# Reshaping a nanobody against a HicB-like antitoxin

The starting design was a 121-residue nanobody with no well-defined position on its target, a HicB-like antitoxin from Paracoccaceae. All structures here were modeled, so read every effect on binding as a prediction, not a measurement.

Target sequence: MEYIYSVLIDKNSGSWTARCPAMEEFGARTGGETKEEALTHLHGILLMILLDLEEKELAIPTDKMVLNGAKITINTGTE

Starting nanobody: QVQLQESGGGLVQAGGSLRLSCAASGRDSSFQLMGWFRQAPGKEREFVAAIFDDNNFTNYADSVKGRFTISRDNAKNTVYLQMNSLKPEDTAVYYCAAFNITRRSIFPGYWGQGTQVTVSS

In silico complex, binder last:
């Protein structure tokens, strides 16, 4: 299954924060020393959460639109 | 194949502490992302904590932030969950999970069999 979410990326005090508003209550907030590292970490966290939601057959949160945000694609490999 | 073995569960009074362990064994048992989930009786399984293999970042569910700490020992292929200030609502079966995130496709998610944590008031 393929999922696309809006994400927010910010630089704070020399590090980067990436978060996914639609999934933030599930812990979809992370960081890194670079923008790419923060997004890679967020990708892994989102994948982990989505796999758990799919296994439990729970509702998958719909995307929350963000201004000037990026998109992240997560493929769980299930269809 | 990979096996995940959880341990360290048990009965504890509210305010107490427990440390869970999850040892990965088998071929290719080094993982880039490992984490913990829990399922309380009559509730759905929920995310608790995750840690990357580089130890640069950890992530926690809001309900456990400040009380739980995830760590790993890469030499032992083991991830730990230190649980402090336990509450009755932390009572659940705790499951270890492991993933390889470098491929973006489903790399078989591995789950342990679970360890029971019971927190009495």
């Amino acid at each position: 299954m393929e999922y696309i979410y809006s994400v927010l990326i910010d630089k704070n005090s020399g590090s980067w924060t990436a978060r996914c508003p639609a999934m933030e209550e599930f812990g979809a907030r992370t960081g890194g020393e670079t923008k790419e590292e923060a997004l890679t970490h967020l990708h892994g966290i989102l994948l982990m959460i989505l796999l758990d939601l799919e296994e439990k057959e729970l509702a998958i949160p719909t995307d929350k639109m963000v201004l000037n945000g990026a998109k992240i694609t997560i493929n769980t490999g299930t269809e | 194949q990979v096996q995940l073995q959880e341990s360290g569960g048990g009965l504890v009074q509210a305010g107490g502490s427990l440390r869970l362990s999850c040892a990965a064994s088998g071929r290719d048992s080094s993982f880039q992302l490992m984490g913990w989930f829990r399922q309380a009786p009559g509730k759905e399984r929920e995310f608790v904590a995750a840690i990357f293999d580089d130890n640069n970042f950890t992530n926690y569910a809001d309900s456990v932030k400040g009380r739980f700490t995830i760590s790993r020992d890469n030499a032992k292929n083991t991830v730990y969950l230190q649980m402090n200030s336990l509450k009755p609502e932390d009572t659940a079966v705790y499951y270890c999970a492991a993933f390889n995130i470098t491929r973006r496709s489903i790399f078989p998610g591995y789950w342990g069999q679970g360890t029971q944590v019971t927190v009495s008031s």

Each step made a few substitutions in the baseline, the best design up to that point. Numbering runs sequentially along each chain and follows no antibody scheme.

## 1. L33Y and F57V

L33Y in CDR1 and F57V in CDR2 together ranked lower than the starting design. One added an aromatic ring and the other removed one. Neither design could be placed reliably, so contacts offered no explanation.

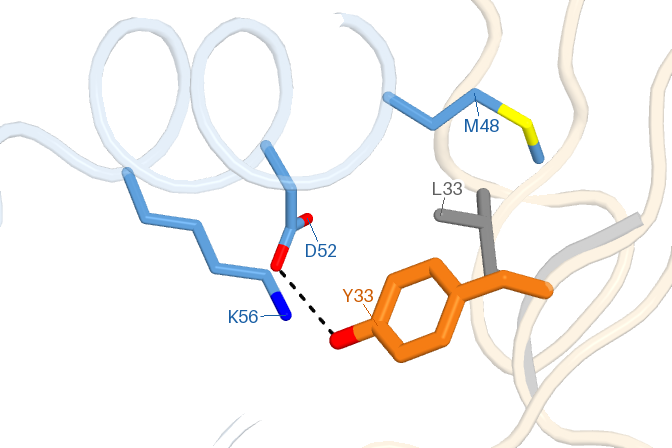
L33Y near target M48, D52 and K56, with the old binder laid onto the new pose (old side chain gray, new one orange, target residues blue). Here and below, any dashes link polar atoms that lie close in one sampled model; only those that persist from model to model count as bonds in the text.

## 2. D54V, N59P and A97Y

Combining D54V and N59P in CDR2 with A97Y at the base of CDR3 underperformed in silico. Proline restricts the backbone and tyrosine needs far more room than alanine, but with the pose still uncertain, either cost was conjecture.

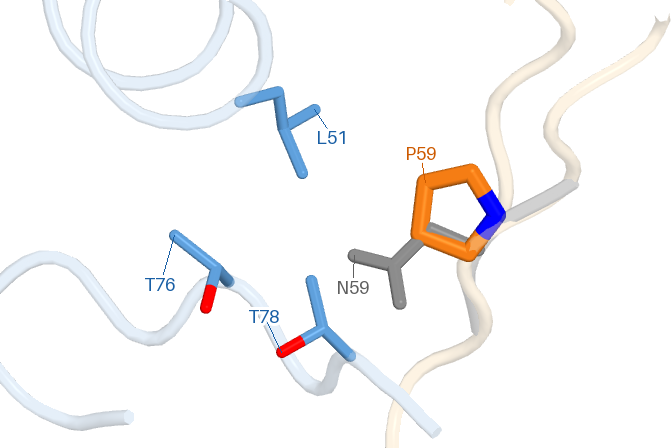
N59P with target L51, T76 and T78, the old binder overlaid on the new pose.

## 3. F57L and I106R

F57L in CDR2, paired with I106R in CDR3, was expected to reduce affinity. Trading a ring for a branched chain and a hydrophobic residue for a charged one left the nanobody without a clear docking site.

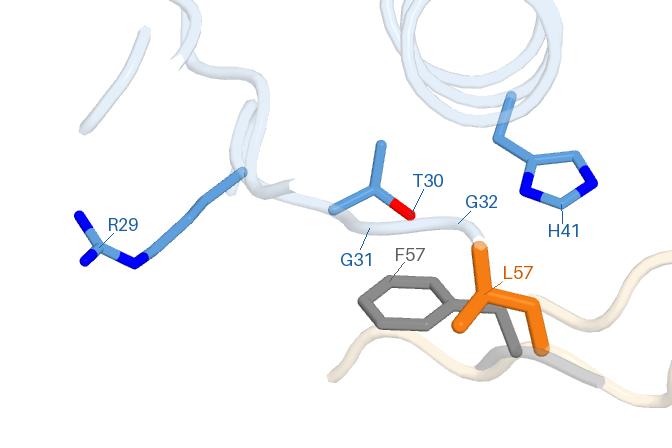
F57L beside target R29, T30, G31, G32 and H41.

## 4. D54S, N56G and R104G

D54S and N56G in CDR2, with R104G in CDR3, ranked lower. All three shortened side chains, and the glycines may have loosened the loops. There was no dependable interface against which to check that idea.

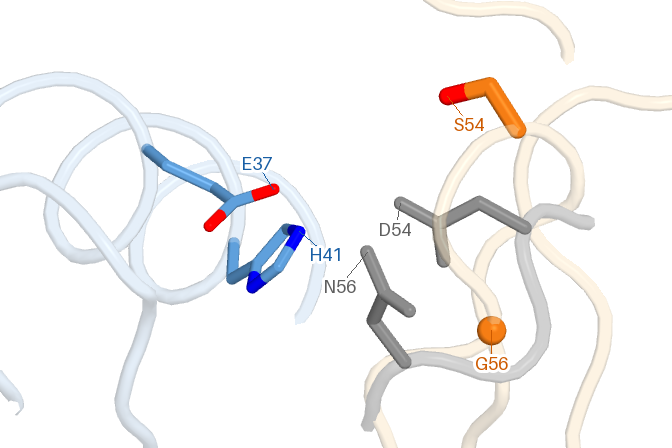
D54S and N56G near target E37 and H41.

## 5. F52Y and R104F

The variant carrying F52Y in CDR2 and R104F in CDR3 underperformed the baseline in silico. An extra hydroxyl and a new aromatic ring did not settle the pose, leaving the cause unclear.

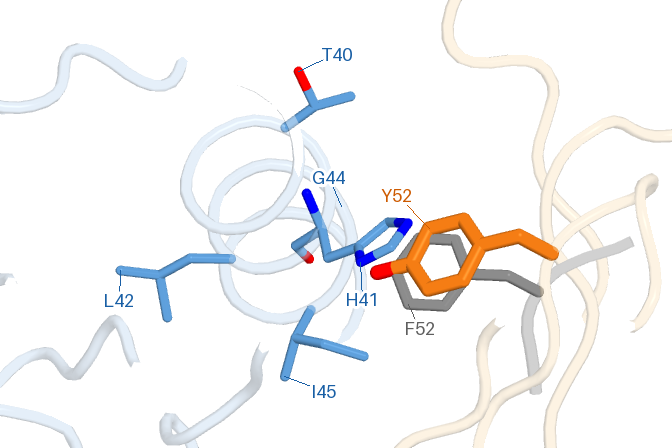
F52Y alongside target T40, H41, G44 and I45.

## 6. L33N, F99V and I106R

L33N in CDR1, with F99V and I106R in CDR3, ranked higher and became the baseline. The nanobody now had a defined pose against a target helix. Its V99 rested on target L47 and M48, its N33 grazed target G44 and M48, and its R106 made no lasting contact.

A compact valine plausibly fitted this hydrophobic patch better than phenylalanine, though no variant isolated it. I106R had also appeared in step 3, so it did not guarantee a gain.

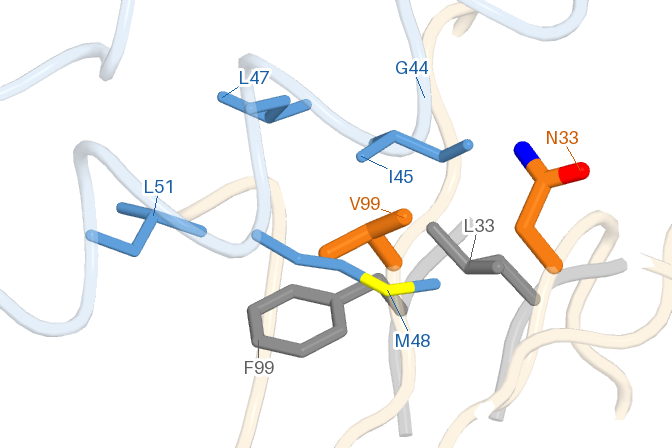
F99V and L33N facing target G44, I45, L47, M48 and L51.

## 7. F52H, P108Y and G109W

F52H in CDR2, plus P108Y and G109W in CDR3, was expected to reduce affinity. In the baseline, the nanobody's F52 had lain against target H41 and I45, its P108 against target L47, L51 and T76, and its G109 just within reach of L51. The variant had no reliable pose. A more polar ring at 52 or crowding in CDR3 could have been responsible.

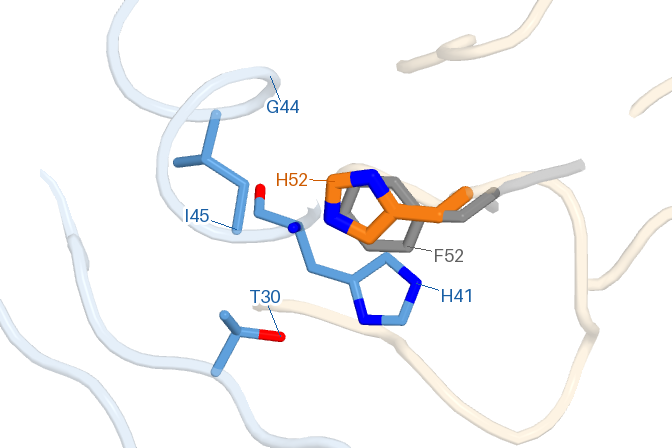
F52H with target T30, H41, G44 and I45.

## 8. V99Y and I101M

Two CDR3 substitutions, V99Y and I101M, ranked far lower. The nanobody's V99 had sat on target L47 and M48, and its I101 on target H43. With both replaced, the pose became uncertain. Position 99 was aromatic again, as at the start, suggesting too little room for a ring.

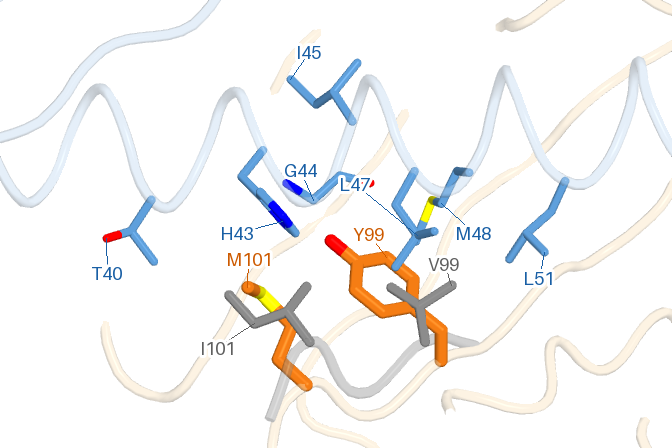
V99Y and I101M near target T40, H43, G44, L47 and M48.

## 9. G35S, F52I and N55F

G35S in CDR1, with F52I and N55F in CDR2, underperformed badly in silico. The nanobody's G35 and N55 had only brushed target M48 and E33, respectively, while its F52 covered target H41 and I45. The variant could not be placed with confidence. Isoleucine may lack the broad, flat face that this spot favors, although the other substitutions could share the blame.

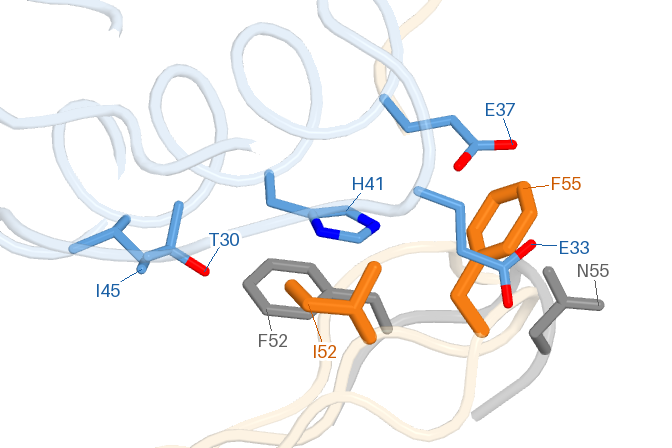
F52I and N55F with target T30, E33, E37, H41 and I45.

## 10. F57N, P108V and G109L

F57N in CDR2, with P108V and G109L in CDR3, ranked about level with the baseline, which was retained. The nanobody's N57 hydrogen-bonded to target H41 but gave up the ring's contacts with target G31 and G32. Its V108 only skimmed target L51, while its L109 reached target M48, L51 and D52.

Elsewhere, nanobody R45 gained a salt bridge to target E55, and nanobody N59 lost a hydrogen bond to target T30. Gains and losses apparently canceled.

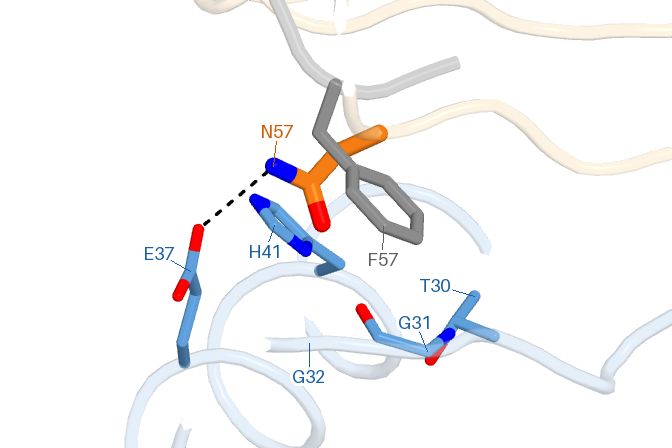
F57N beside target T30, G31, G32, E37 and H41.

## 11. F57Y and F107K

F57Y in CDR2 and F107K in CDR3 were expected to enhance affinity, and both were carried forward. The nanobody's Y57 kept the ring contacts with target G31, G32 and H41 and added hydrogen bonds to the backbone of both glycines. Glycine leaves the backbone accessible, which suits a flat ring tipped with a hydroxyl.

Nanobody Q39, in the framework, also gained a hydrogen bond to target K56. Position 107 had no persistent contact before or after, making tyrosine the likelier contributor, though it was not tested alone.

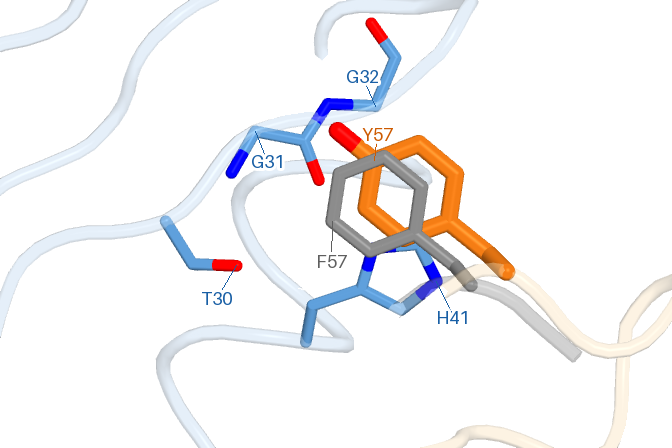
F57Y against target T30, G31, G32 and H41.

## 12. N33I and V99W

N33I in CDR1 with V99W in CDR3 ranked far below the new baseline. The nanobody's N33 had lightly touched target G44 and M48, and its V99 had nestled against target G44, L47 and M48. The variant lost that defined pose. As in step 8, a large ring at 99 probably crowded the helix, though isoleucine at 33 may have contributed.

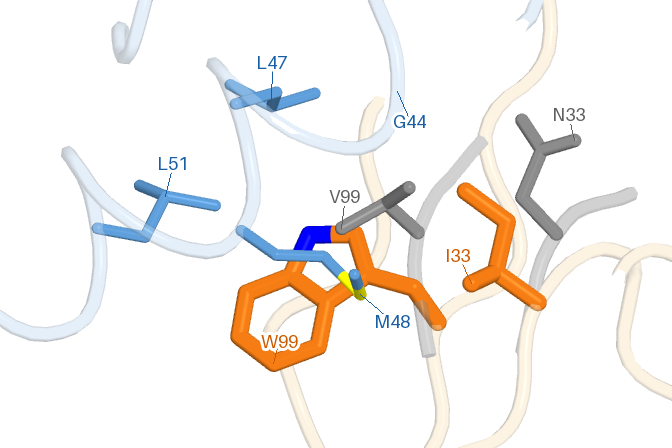
V99W and N33I facing target G44, L47, M48 and L51.

## 13. Y57H, N100I and P108S

Y57H in CDR2, with N100I and P108S in CDR3, was expected to reduce affinity sharply. The nanobody's N100 had scarcely met target L47, but its Y57 had bonded to the target's glycine backbone and its P108 had touched target L47, L51 and T76. Altering two well-connected positions at once may explain why no clear pose remained.

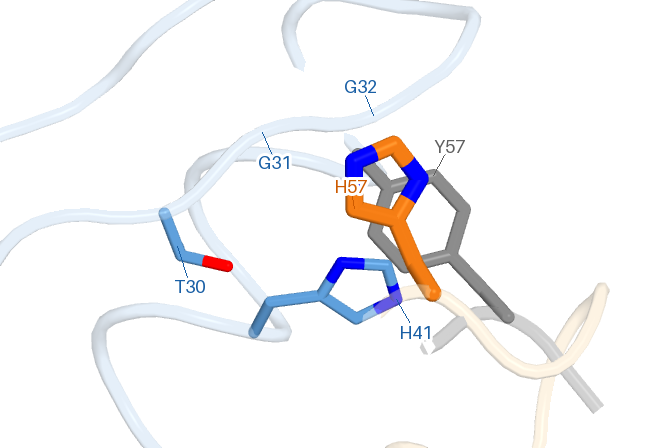
Y57H near target T30, G31, G32 and H41.

## 14. I101Q and P108V

The CDR3 pair I101Q and P108V underperformed by a wide margin in silico. The nanobody's I101 had leaned on target T40 and H43, whereas Q101 found no steady partner. Its V108 kept only a glancing contact with target L51, and framework contacts with target F26 and K56 were lost.

P108V had been tolerated in step 10, so either glutamine was costly or the leucine then at 109 had compensated.

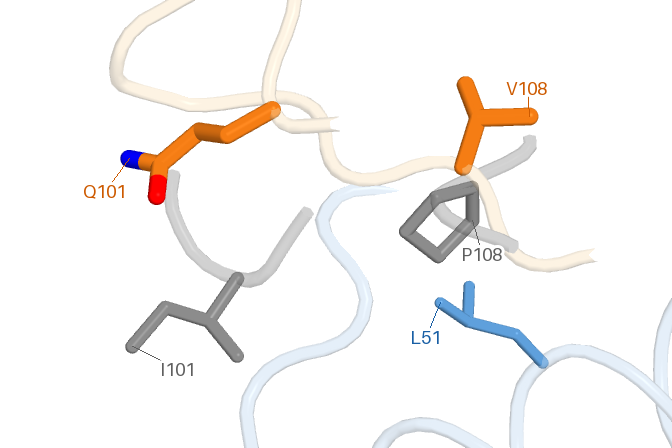
P108V and I101Q with target L51, the old binder superposed on the new pose.

## 15. D53W and N55D

D53W and N55D, both in CDR2, outperformed the baseline in silico and were kept. Neither position had been in regular contact with the target, and the nanobody's W53 still was not. Its D55 gained a hydrogen bond to target H41, despite lying near the similarly charged target E37.

The pose also shifted. Nanobody N33 hydrogen-bonded to the backbone of target G44 and nanobody F37 met target D52, while some framework contacts with target F26 and K56 disappeared. The gain may reflect this reseating as much as any single bond.

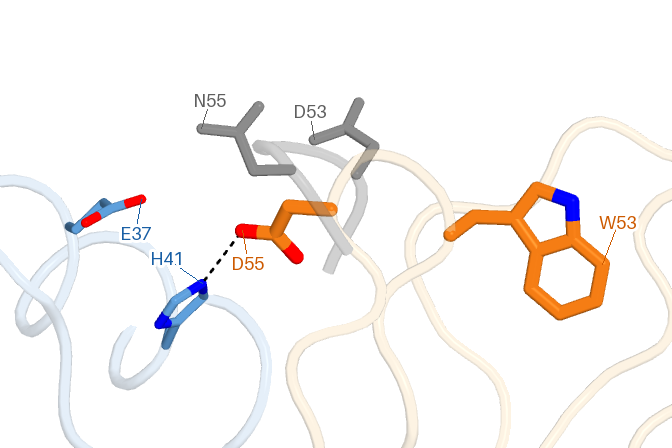
N55D and D53W with target E37 and H41.

## 16. P108R and G109L

P108R and G109L in CDR3 left predicted affinity essentially unchanged and were not adopted. The nanobody's R108 touched target L51 less than proline had, while its L109 spread across target M48, L51 and D52. Nanobody R103 lost its hydrogen bond to the backbone of target N75. As in step 10, leucine at 109 may have offset losses nearby.

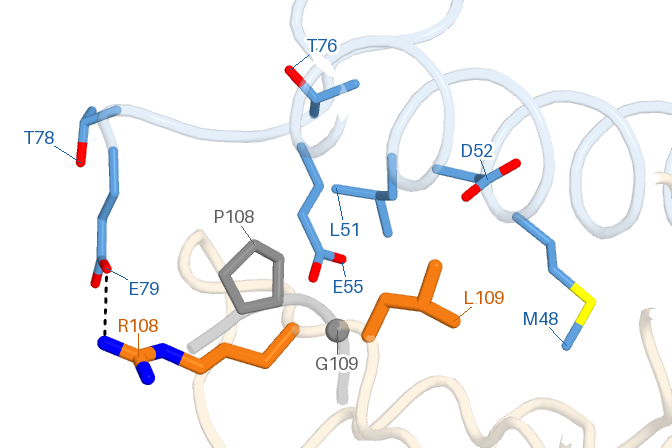
G109L and P108R near target M48, L51, D52, E55 and T76.

## 17. F52W and Y57E

With F52W and Y57E in CDR2, the design ranked much lower. The nanobody's F52 had fitted against target H41, G44 and I45. Its Y57 had covered target T30, G31 and H41 and bonded to the G31 backbone. The variant had no trustworthy pose. Tryptophan may have been too large, and glutamate replaced a ring with a negative charge in an already acidic loop.

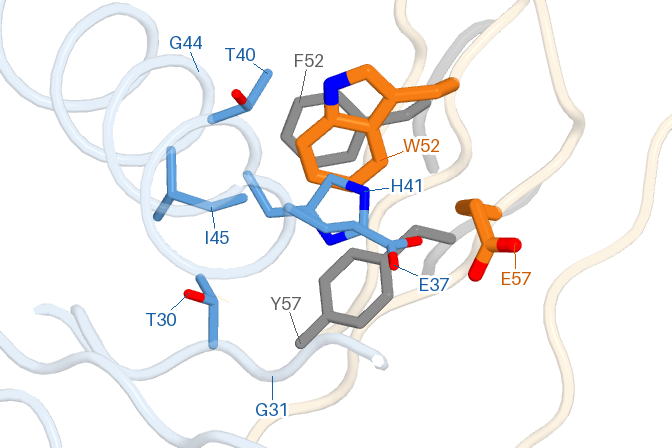
F52W and Y57E with target T30, G31, E37, H41, G44 and I45.

## 18. Q32G and Y57H

Q32G in CDR1 with Y57H in CDR2 was expected to reduce affinity. Glycine gave up the glutamine's faint contacts with target G44 and L47. The nanobody's H57 still touched target G31 and H41, but hydrogen-bonded to target T30 in place of the G31 backbone, perhaps because histidine is shorter. Nanobody N59 gained hydrogen bonds to target R29 and T30, while nanobody R103 lost its bond to target N75. The contacts did not clearly explain the decline.

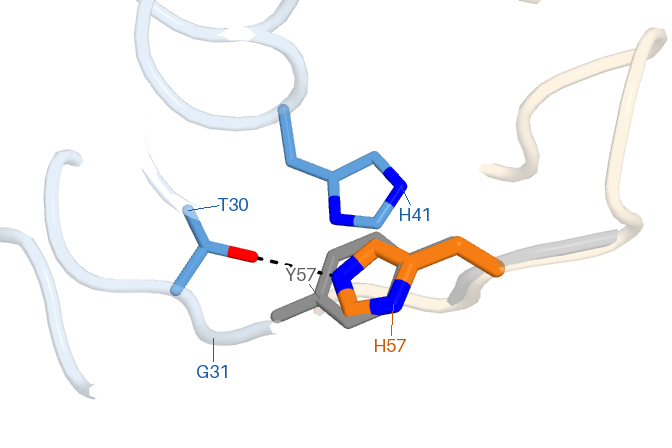
Y57H beside target T30, G31 and H41.

## What this target wants

The best design came from step 15 and carried L33N, D53W, N55D, F57Y, F99V, I106R and F107K. It ranked far higher than the start and had a confidently predicted interface.

Final nanobody: QVQLQESGGGLVQAGGSLRLSCAASGRDSSFQNMGWFRQAPGKEREFVAAIFWDDNYTNYADSVKGRFTISRDNAKNTVYLQMNSLKPEDTAVYYCAAVNITRRSRKPGYWGQGTQVTVSS

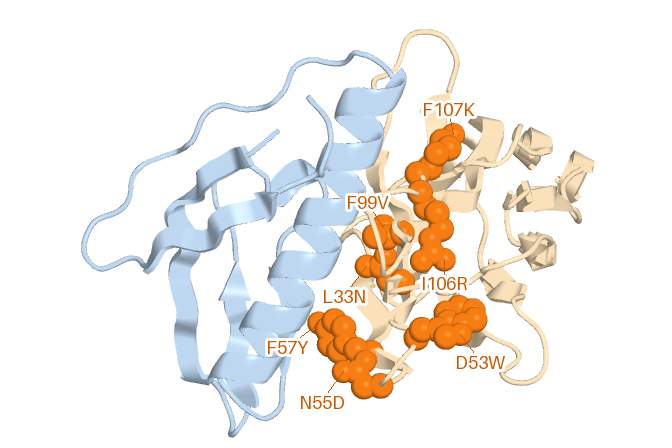
The final complex, with the target pale blue, the nanobody pale orange and side chains that differ from the start as orange spheres.

The predictions favor hydrophobic cover along the target's helix. That meant compact V99 on the nanobody against target L47, M48 and L51, with nanobody P108 alongside, and nanobody F52 against target H41, G44 and I45. The unchanged framework extended the interface: its F37 met target M48 and I49, its F47 met target F26 and I45, and its W111 met target L51 and D52.

Around that core, the models favor well-placed polar groups. The nanobody's Y57 and N33 hydrogen-bonded to the backbone of target G31 and G44, respectively, and its D55 to target H41. Salt bridges joined nanobody R45 to target D52 and nanobody D62 to target R29.

The predictions argue against aromatic rings at nanobody position 99, replacing F52 or I101, and histidine or glutamate at 57. Because substitutions always came in groups, these preferences remain inferences rather than isolated effects.